# Substitutions in an antibody Fv against a TfoX/Sxy family protein

The target is a TfoX/Sxy family protein from Chryseobacterium.

Target sequence: MYNEQLVNRIRETLMHENNVIEKKMFQGLSFMVDDKLCIGVRNEEILCRIDPQQAELELEKEYCRPMIHGKRVAKGYIFVSKEGYHKNKDFQYYIDLCLAYNKVVQKAKKK

Starting Fv, numbered sequentially along the heavy (H:) and light (L:) chains: VH: EVQLQQSGPELVKPGASVKISCKASGYTFTTYYMNWVKQSHGKNLEWIGLIDPDDGDTRYNQKFKGKATLTVDKSSRTAYMELLSLTSEDSAVYYCARLMRKTKHMDVWGAGTTVTVSS VL: DIQMTQTTSSLSASLGDRVTISCRASQDIIAAVHWYQQKPDGTVNLLIFYAVILRSGVPSRFSGSGSGTDYSLTISNLEQEDIATYFCQQAFPEPYTFGGGTKLEIK

This is the structural model for those sequences.
């Protein structure tokens, strides 16, 4: 499931973005910005979709872990635990990374 | 620069004990696990256990329970491992290594402490 | 306990070669594999974590691959400094276990 206070915190940071849709996914909540996954919440972790090269750097931090999809590391996706985002400046840092990548990532291929 | 400085080589007799140290610098000591690895005959690596420097909580490889005791001193940013009832099978190089809490990779290792148990 | 097997205990290659070092887990470890380099002087360096993620500062000629039970470390364009023993480590679950190592020599 997902922490409601964390969800509300993300809603506040995204309130000036256009085309935001919330979807219940993966036993959590995902925020779709321009029809592309941007940030999610599972329990007290945030799932960030960010630039893949930046993701590799973030994964060297002790509060971060990779997302596994289909038994492989999903490039550009990281989980950040509460210790990594509890300060407002750190929370905003991850929001900014997600929004920046969302503007340049391509939508899923047609099929 | 993150560094782990281990104490020097130890030559000990069977039945004795030894306590080796690992002093951390260049990072916040309490935010990462510290763990210990045994290397036998210059080849085989075995995980001994870990300690959370924040609260002193430990987890051990069952093989090393009763053999190894892990402690920390927060004020000196030093981790310790005591090895008890030494036999020739305990002769090895012992490494401390910083362990990431989420991914469990060991990103920084000490230089190793050689323990030699001789009759 | 999960057994990690590196079937090649030593290998010899030339400068500039490409080599692949294999590591097999006794069960699916969900990409929780890390690769370490141990230099002849005993110095241990992390190269790759979570099967594929290159540690910052490690040369790009190192890469990792695999899934499930089968994992590999590839070194392209071998250099003299790559003389070392290479170990895989699984991180799922405790106790963490290591492969037996693959010693790389350059002829």
């Amino acid at each position: 499931m997902y922490n409601e206070q964390l969800v509300n915190r993300i809603r506040e940071t995204l309130m000036h973005e256009n085309n935001v849709i919330e979807k219940k996914m993966f036993q959590g909540l995902s925020f779709m910005v321009d029809d592309k996954l941007c940030i999610g919440v599972r329990n007290e972790e945030i799932l960030c979709r960010i630039d893949p090269q930046q993701a590799e750097l973030e994964l060297e931090k002790e509060y971060c872990r990779p997302m596994i999809h289909g038994k492989r590391v999903a490039k550009g996706y990281i989980f950040v635990s509460k210790e990594g985002y509890h300060k407002n400046k750190d929370f905003q840092y991850y929001i900014d990374l997600c929004l920046a990548y969302n503007k340049v990532v391509q939508k899923a291929k047609k099929k | 620069e993150v560094q782990l400085q281990q104490s020097g080589p130890e030559l000990v007799k069977p039945g004795a004990s030894v306590k080796i140290s690992c002093k951390a610098s260049g990072y916040t000591f309490t935010t990462y696990y510290m763990n210990w690895v045994k290397q036998s005959h210059g080849k085989n690596l075995e995980w001994i256990g870990l300690i959370d420097p924040d609260d002193g909580d430990t987890r051990y490889n069952q093989k090393f329970k009763g053999k190894a005791t892990l402690t920390v001193d927060k004020s000196s940013r030093t981790a310790y491992m005591e090895l008890l009832s030494l036999t020739s099978e305990d002769s090895a190089v012992y490494y401390c290594a910083r362990l990431m809490r989420k991914t469990k990779h060991m990103d920084v290792w000490g230089a190793g402490t050689t323990v030699t148990v001789s009759s | 306990d999960i057994q990690m097997t590196q079937t090649t205990s030593s290998l010899s290659a030339s400068l500039g070669d490409r080599v692949t070092i294999s590591c097999r887990a006794s069960q699916d470890i969900i990409a929780a594999v890390h690769w370490y380099q141990q230099k002849p002087d005993g110095t241990v360096n992390l190269l790759i974590f979570y099967a594929v993620i290159l540690r910052s500062g490690v040369p790009s000629r190192f890469s990792g691959s695999g899934s499930g039970t089968d994992y590999s470390l590839t070194i392209s364009n071998l250099e003299q400094e790559d003389i070392a023993t290479y170990f895989c480590q699984q991180a799922f679950p405790e106790p963490y276990t290591f492969g037996g190592g693959t010693k790389l020599e350059i002829k």

All structures and outcomes here come from computation, and none is measured.

## 1. L:D28Y

With L:D28Y in CDR-L1, predicted affinity falls sharply from the starting design, which remains the baseline. The aspartate forms a salt bridge with target K71, whereas the mutant has no reliable modelled pose. Tyrosine is neutral and much bulkier, so either lost charge or added size could be responsible.

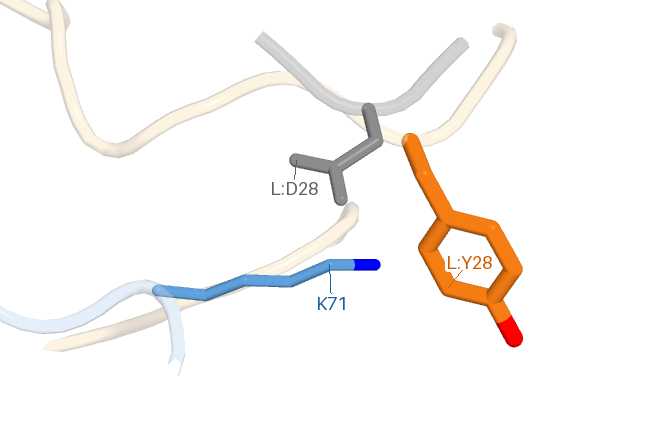
L:D28Y beside target K71, with the old side chain gray, the new one orange and the target blue. Throughout, dashed lines are the polar contacts of just the one model drawn; only those that persist from model to model count as bonds in the text.

## 2. H:T103S

H:T103S in CDR-H3 brings a large fall in predicted affinity. Threonine rests against target R65, but with serine the Fv cannot be placed with confidence. Serine keeps the hydroxyl, suggesting that threonine's methyl group helps with packing or loop shape.

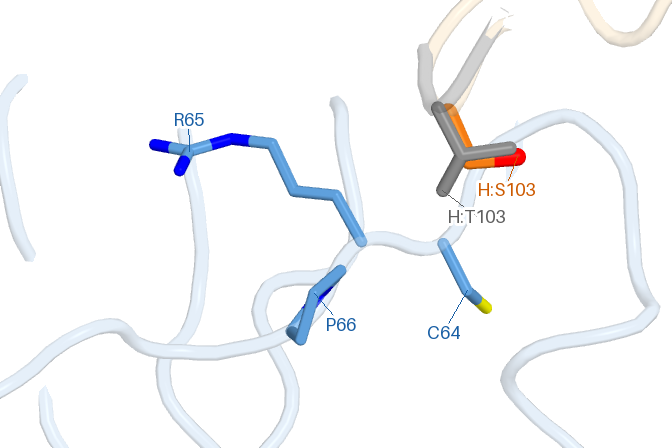
H:T103S with target C64, R65 and P66.

## 3. H:K102H and L:D28L

Predicted affinity falls steeply when H:K102H is paired with L:D28L. In the baseline, the CDR-H3 lysine lies against target Y63 and C64, and the aspartate pairs with target K71. Both charged side chains are replaced and no dependable pose emerges, so their effects cannot be separated.

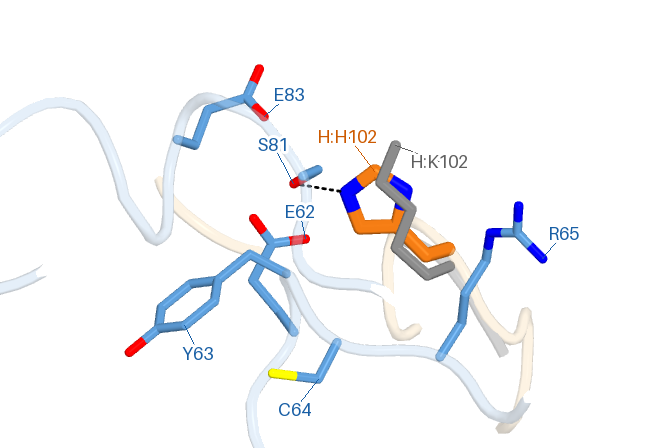
H:K102H among target residues including Y63, C64 and E83.

## 4. H:K102G

H:K102G alone makes predicted affinity fall far below the baseline. Glycine has no side chain to lay against target Y63 and C64, and the mutant's placement is uncertain. Lost packing is a plausible cause, perhaps compounded by a more flexible CDR-H3.

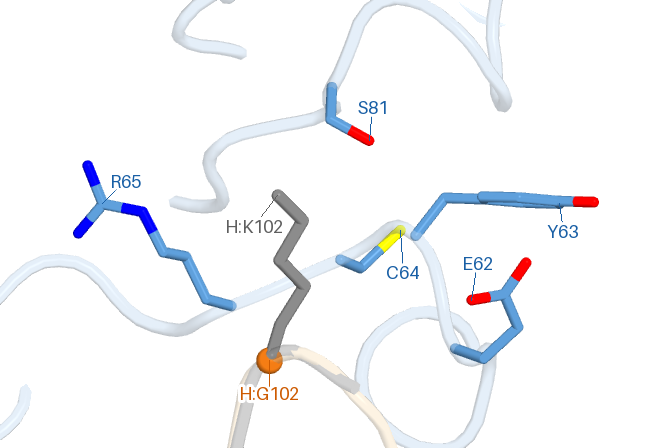
H:K102G laid onto the baseline pose, near target Y63, C64 and S81.

## 5. H:Y32N and L:D28A

For H:Y32N with L:D28A, the fall in predicted affinity is large. The CDR-H1 ring that meets target E62 becomes a short amide, and alanine cannot form the salt bridge to target K71. No trustworthy complex is modelled, and either loss could account for that.

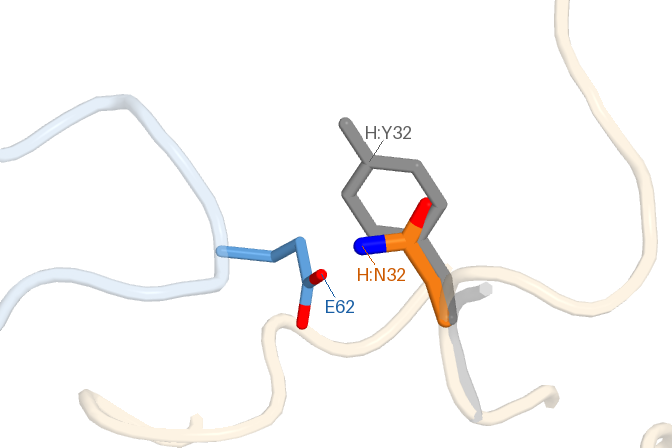
H:Y32N laid onto the baseline pose beside target E62.

## 6. L:I30L and L:F49M

Combining L:I30L with L:F49M makes predicted affinity fall sharply. Originally, L:I30 in CDR-L1 contacts target I68, and framework residue L:F49 sits against target L59 and E60. Both replacements are hydrophobic, yet the pose becomes unreliable, which suggests that shape matters at one or both sites.

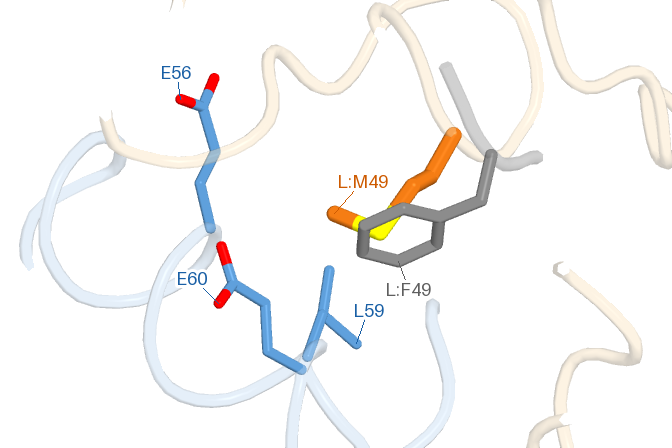
L:F49M with target E56, L59 and E60.

## 7. L:F49V and L:S56P

The mutant carrying L:F49V and L:S56P shows a steep fall in predicted affinity. Valine has less reach than the ring covering target L59 and E60. In CDR-L2, L:S56 hydrogen-bonds to target E60 through backbone and side chain, and proline has neither an amide hydrogen nor a hydroxyl to offer. Either change might explain why no credible pose is found.

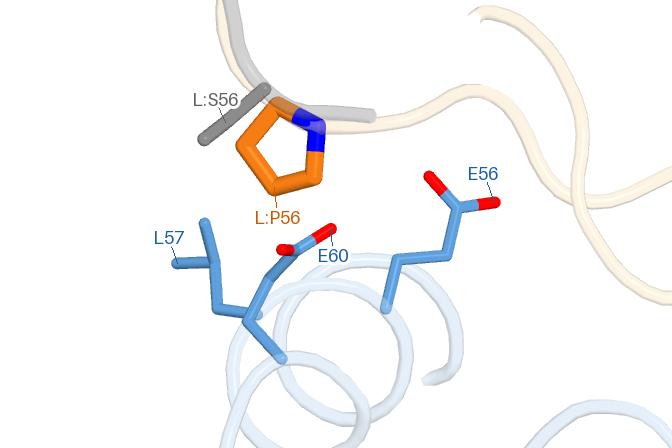
L:S56P with target E56, L57 and E60.

## 8. H:T103L and L:R55K

Predicted affinity falls a long way with H:T103L and L:R55K. The threonine against target R65 becomes larger and entirely nonpolar, while the CDR-L2 arginine, which only grazes target E60, gives way to another positive residue. The resulting pose is too uncertain to show which substitution does the damage.

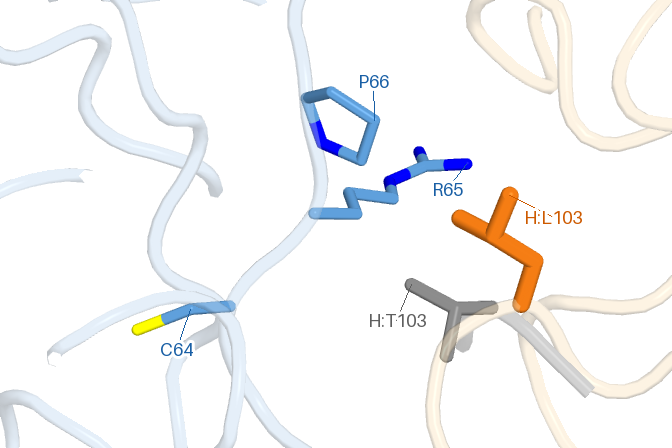
H:T103L with target C64, R65 and P66.

## 9. L:Y50N

A large fall in predicted affinity follows L:Y50N in CDR-L2. Tyrosine covers a nonpolar patch formed by target P66, I68 and V73, and the mutant has no convincing binding mode. A small polar amide is probably a poor replacement for a broad ring on this surface.

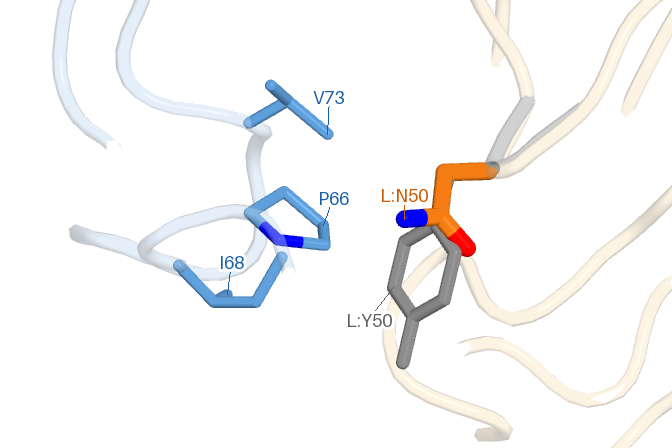
L:Y50N laid onto the baseline pose, with target P66, I68 and V73.

## 10. H:K102N

With H:K102N, predicted affinity falls sharply. Lysine's contacts with target Y63 and C64 give way to an uncertain pose. Histidine, glycine and asparagine all lack its long aliphatic stem and full positive charge, so either feature may be what this position needs.

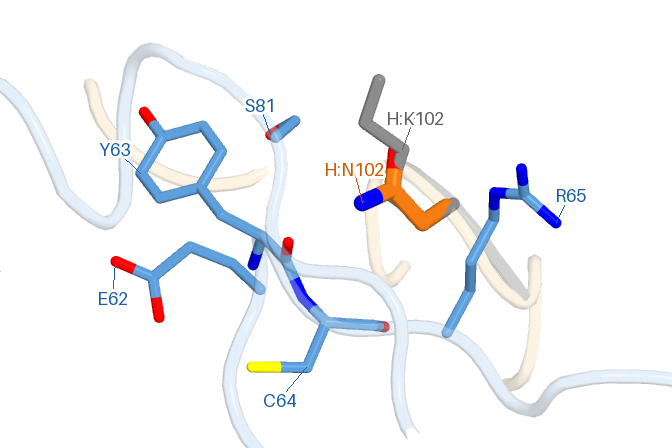
H:K102N near target Y63, C64 and S81.

## 11. H:Y32H and L:F49R

H:Y32H together with L:F49R produces a steep fall in predicted affinity. Histidine keeps a ring at the position facing target E62, while arginine puts a flexible, charged chain where phenylalanine meets target L59 and E60. The complex is not reliably modelled, and this mutant alone cannot distinguish the two effects.

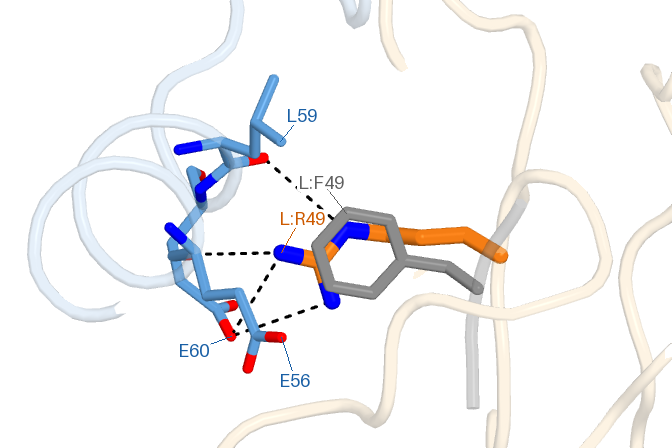
L:F49R with target E56, L59 and E60.

## 12. H:Y32H

On its own, H:Y32H makes predicted affinity rise, and this mutant replaces the starting design as the baseline. Histidine rests against target E62 just as tyrosine does, so the contacts do not explain the gain. A smaller polar ring may simply suit the glutamate better. The result also points to L:F49R as the liability in mutant 11.

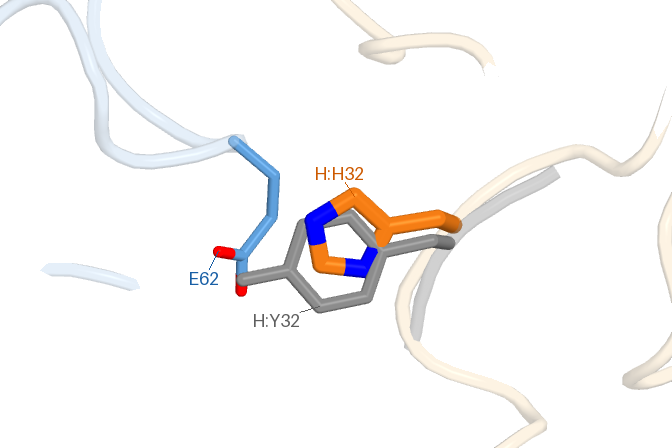
H:Y32H beside target E62.

## 13. H:T103S and L:A31E

Adding H:T103S and L:A31E to the new baseline makes predicted affinity fall, so neither is kept. Threonine lightly brushes target C64, R65 and P66 in this baseline, and serine brushes only P66. In CDR-L1, alanine's faint contact with target K71 gives way to a glutamate salt bridge with target R42. The Fv adopts a different pose, so the bridge is not simply an addition to the existing interface.

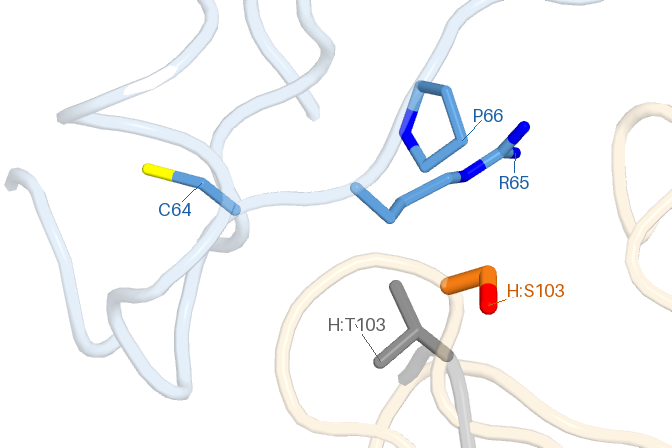
H:T103S alongside target C64, R65 and P66.

## 14. L:F49L

Predicted affinity falls heavily with L:F49L. The ring against target L59 and E60 is removed, and the model no longer settles on a clear pose. This single substitution, alongside the mutants containing methionine, valine and arginine here, suggests that the site favors a flat aromatic face over general hydrophobicity.

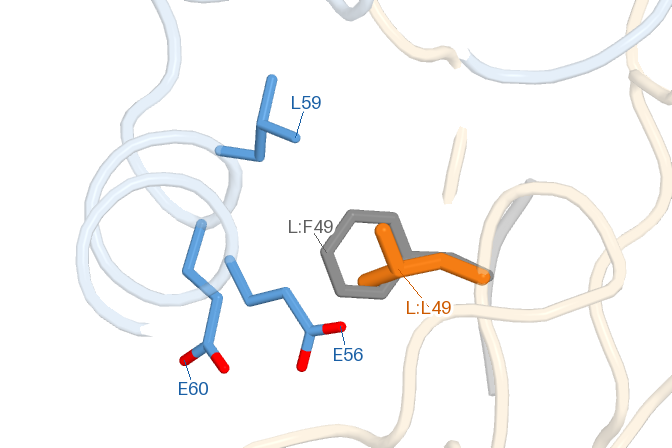
L:F49L laid onto the baseline pose, with target E56, L59 and E60.

## 15. H:M100L and L:L54R

With H:M100L and L:L54R, predicted affinity rises, and both join the baseline. In CDR-H3, methionine contacts target K61 and E62, while leucine contacts E62 in this model. In CDR-L2, the new arginine only skims target E56 and E60, as the leucine before it does. Attraction to those glutamates or a better fit of H:L100 could help, but neither substitution is tested alone.

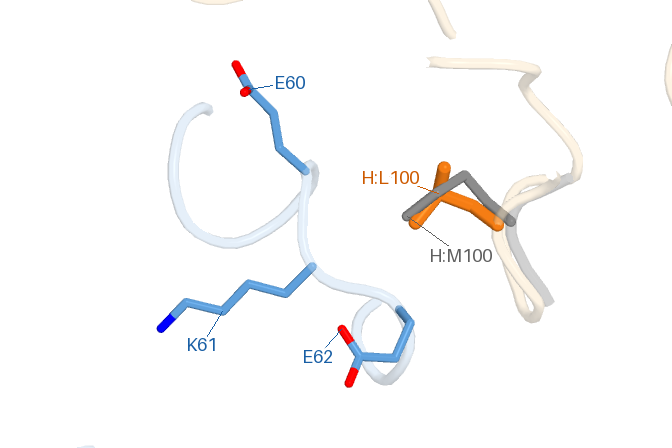
H:M100L with target E60, K61 and E62.

## 16. L:I30N and L:V52T

L:I30N with L:V52T leaves predicted affinity about level, and the baseline is unchanged. Asparagine keeps isoleucine's contact with target I68, while threonine in CDR-L2 loses valine's steady contact with target V73. Both positions appear to tolerate a neutral polar residue, although opposing effects could be cancelling.

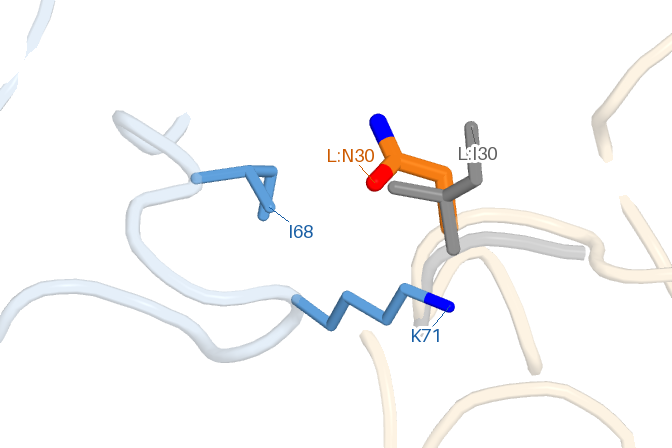
L:I30N with target I68 and K71.

## 17. L:A31L and L:P93S

Predicted affinity rises with L:A31L and L:P93S, and both are carried forward. Where alanine scarcely reaches target K71, leucine settles against target I68 and R72. Position L:93 in CDR-L3 has no consistent target contact before or after.

Elsewhere, the L:D28 salt bridge to target K71 disappears, as does the close packing of L:I30 with target I68 and of L:Y50 with target V73. The leucine's larger nonpolar surface may outweigh these losses, though an indirect effect of L:P93S cannot be excluded.

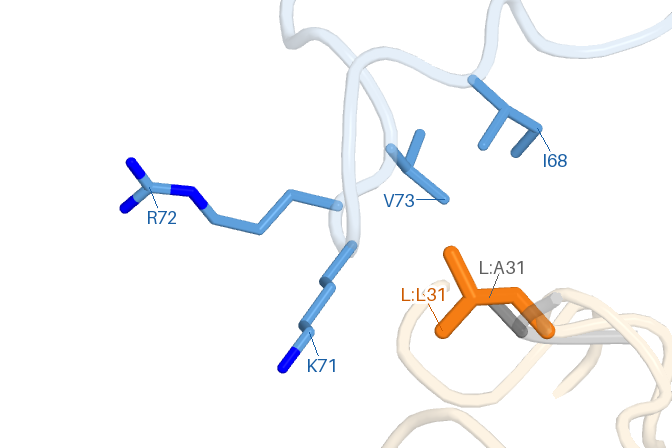
L:A31L with target I68, K71, R72 and V73.

## 18. H:T103A and L:I30D

H:T103A paired with L:I30D causes a large fall in predicted affinity, and neither is retained. Threonine's glancing contacts with target L59, C64, R65 and P66 shrink to C64 alone, while aspartate, like isoleucine, just grazes target I68. H:K102 loses its packing against target C64, H:L100 trades target K61 for E60, and L:L31 gains target K71. A shifted CDR-H3 or a charge beside the nonpolar I68 could be responsible.

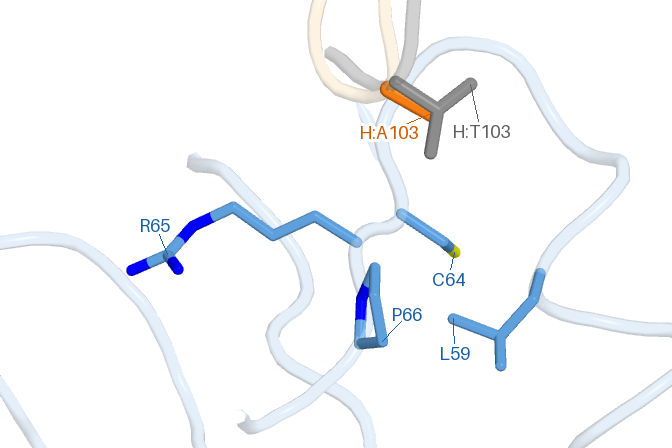
H:T103A with target L59, C64, R65 and P66.

## Final design and what the predictions favor

Mutant 17 is the best design, with predicted affinity far above the start and a confidently modelled interface. It carries H:Y32H, H:M100L, L:A31L, L:L54R and L:P93S.

Final sequence: VH: EVQLQQSGPELVKPGASVKISCKASGYTFTTHYMNWVKQSHGKNLEWIGLIDPDDGDTRYNQKFKGKATLTVDKSSRTAYMELLSLTSEDSAVYYCARLLRKTKHMDVWGAGTTVTVSS VL: DIQMTQTTSSLSASLGDRVTISCRASQDIILAVHWYQQKPDGTVNLLIFYAVIRRSGVPSRFSGSGSGTDYSLTISNLEQEDIATYFCQQAFSEPYTFGGGTKLEIK

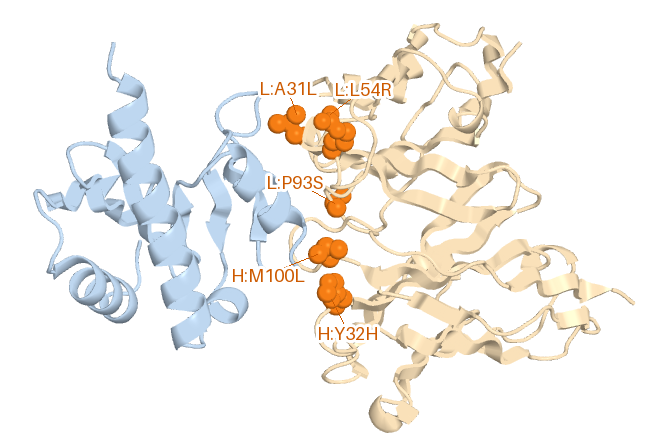
The final complex, with the target pale blue, the binder pale orange and side chains that differ from the start as orange spheres.

On the light chain, the predictions favor aromatic rings at L:F49, against target L59 and E60, and at L:Y50, against target P66 and I68. L:S56 supplies hydrogen bonds to target E60. L:L31 against target I68 and R72, and the positive L:R54 near target E56 and E60, are each favored as part of a pair. L:V52, L:I53 and L:S67 meet target V73, E56 and K71 respectively, though their individual importance is untested.

On the heavy chain, the predictions favor histidine at H:32 against target E62, a long positive lysine at H:102 against target Y63 and C64, and threonine at H:103 despite its light contacts. In the final model, H:L100 covers target K61 and E62, and H:R101 meets target Y63.

The predictions argue against removing the rings at L:49 or L:50, shortening H:K102 or replacing H:T103. Keeping L:D28 is also favored, since every mutant that changes it fares much worse, even though the final model lacks its salt bridge. Proline at L:56 and acidic residues at L:30 or L:31 look unfavorable too, on the weaker evidence of double substitutions.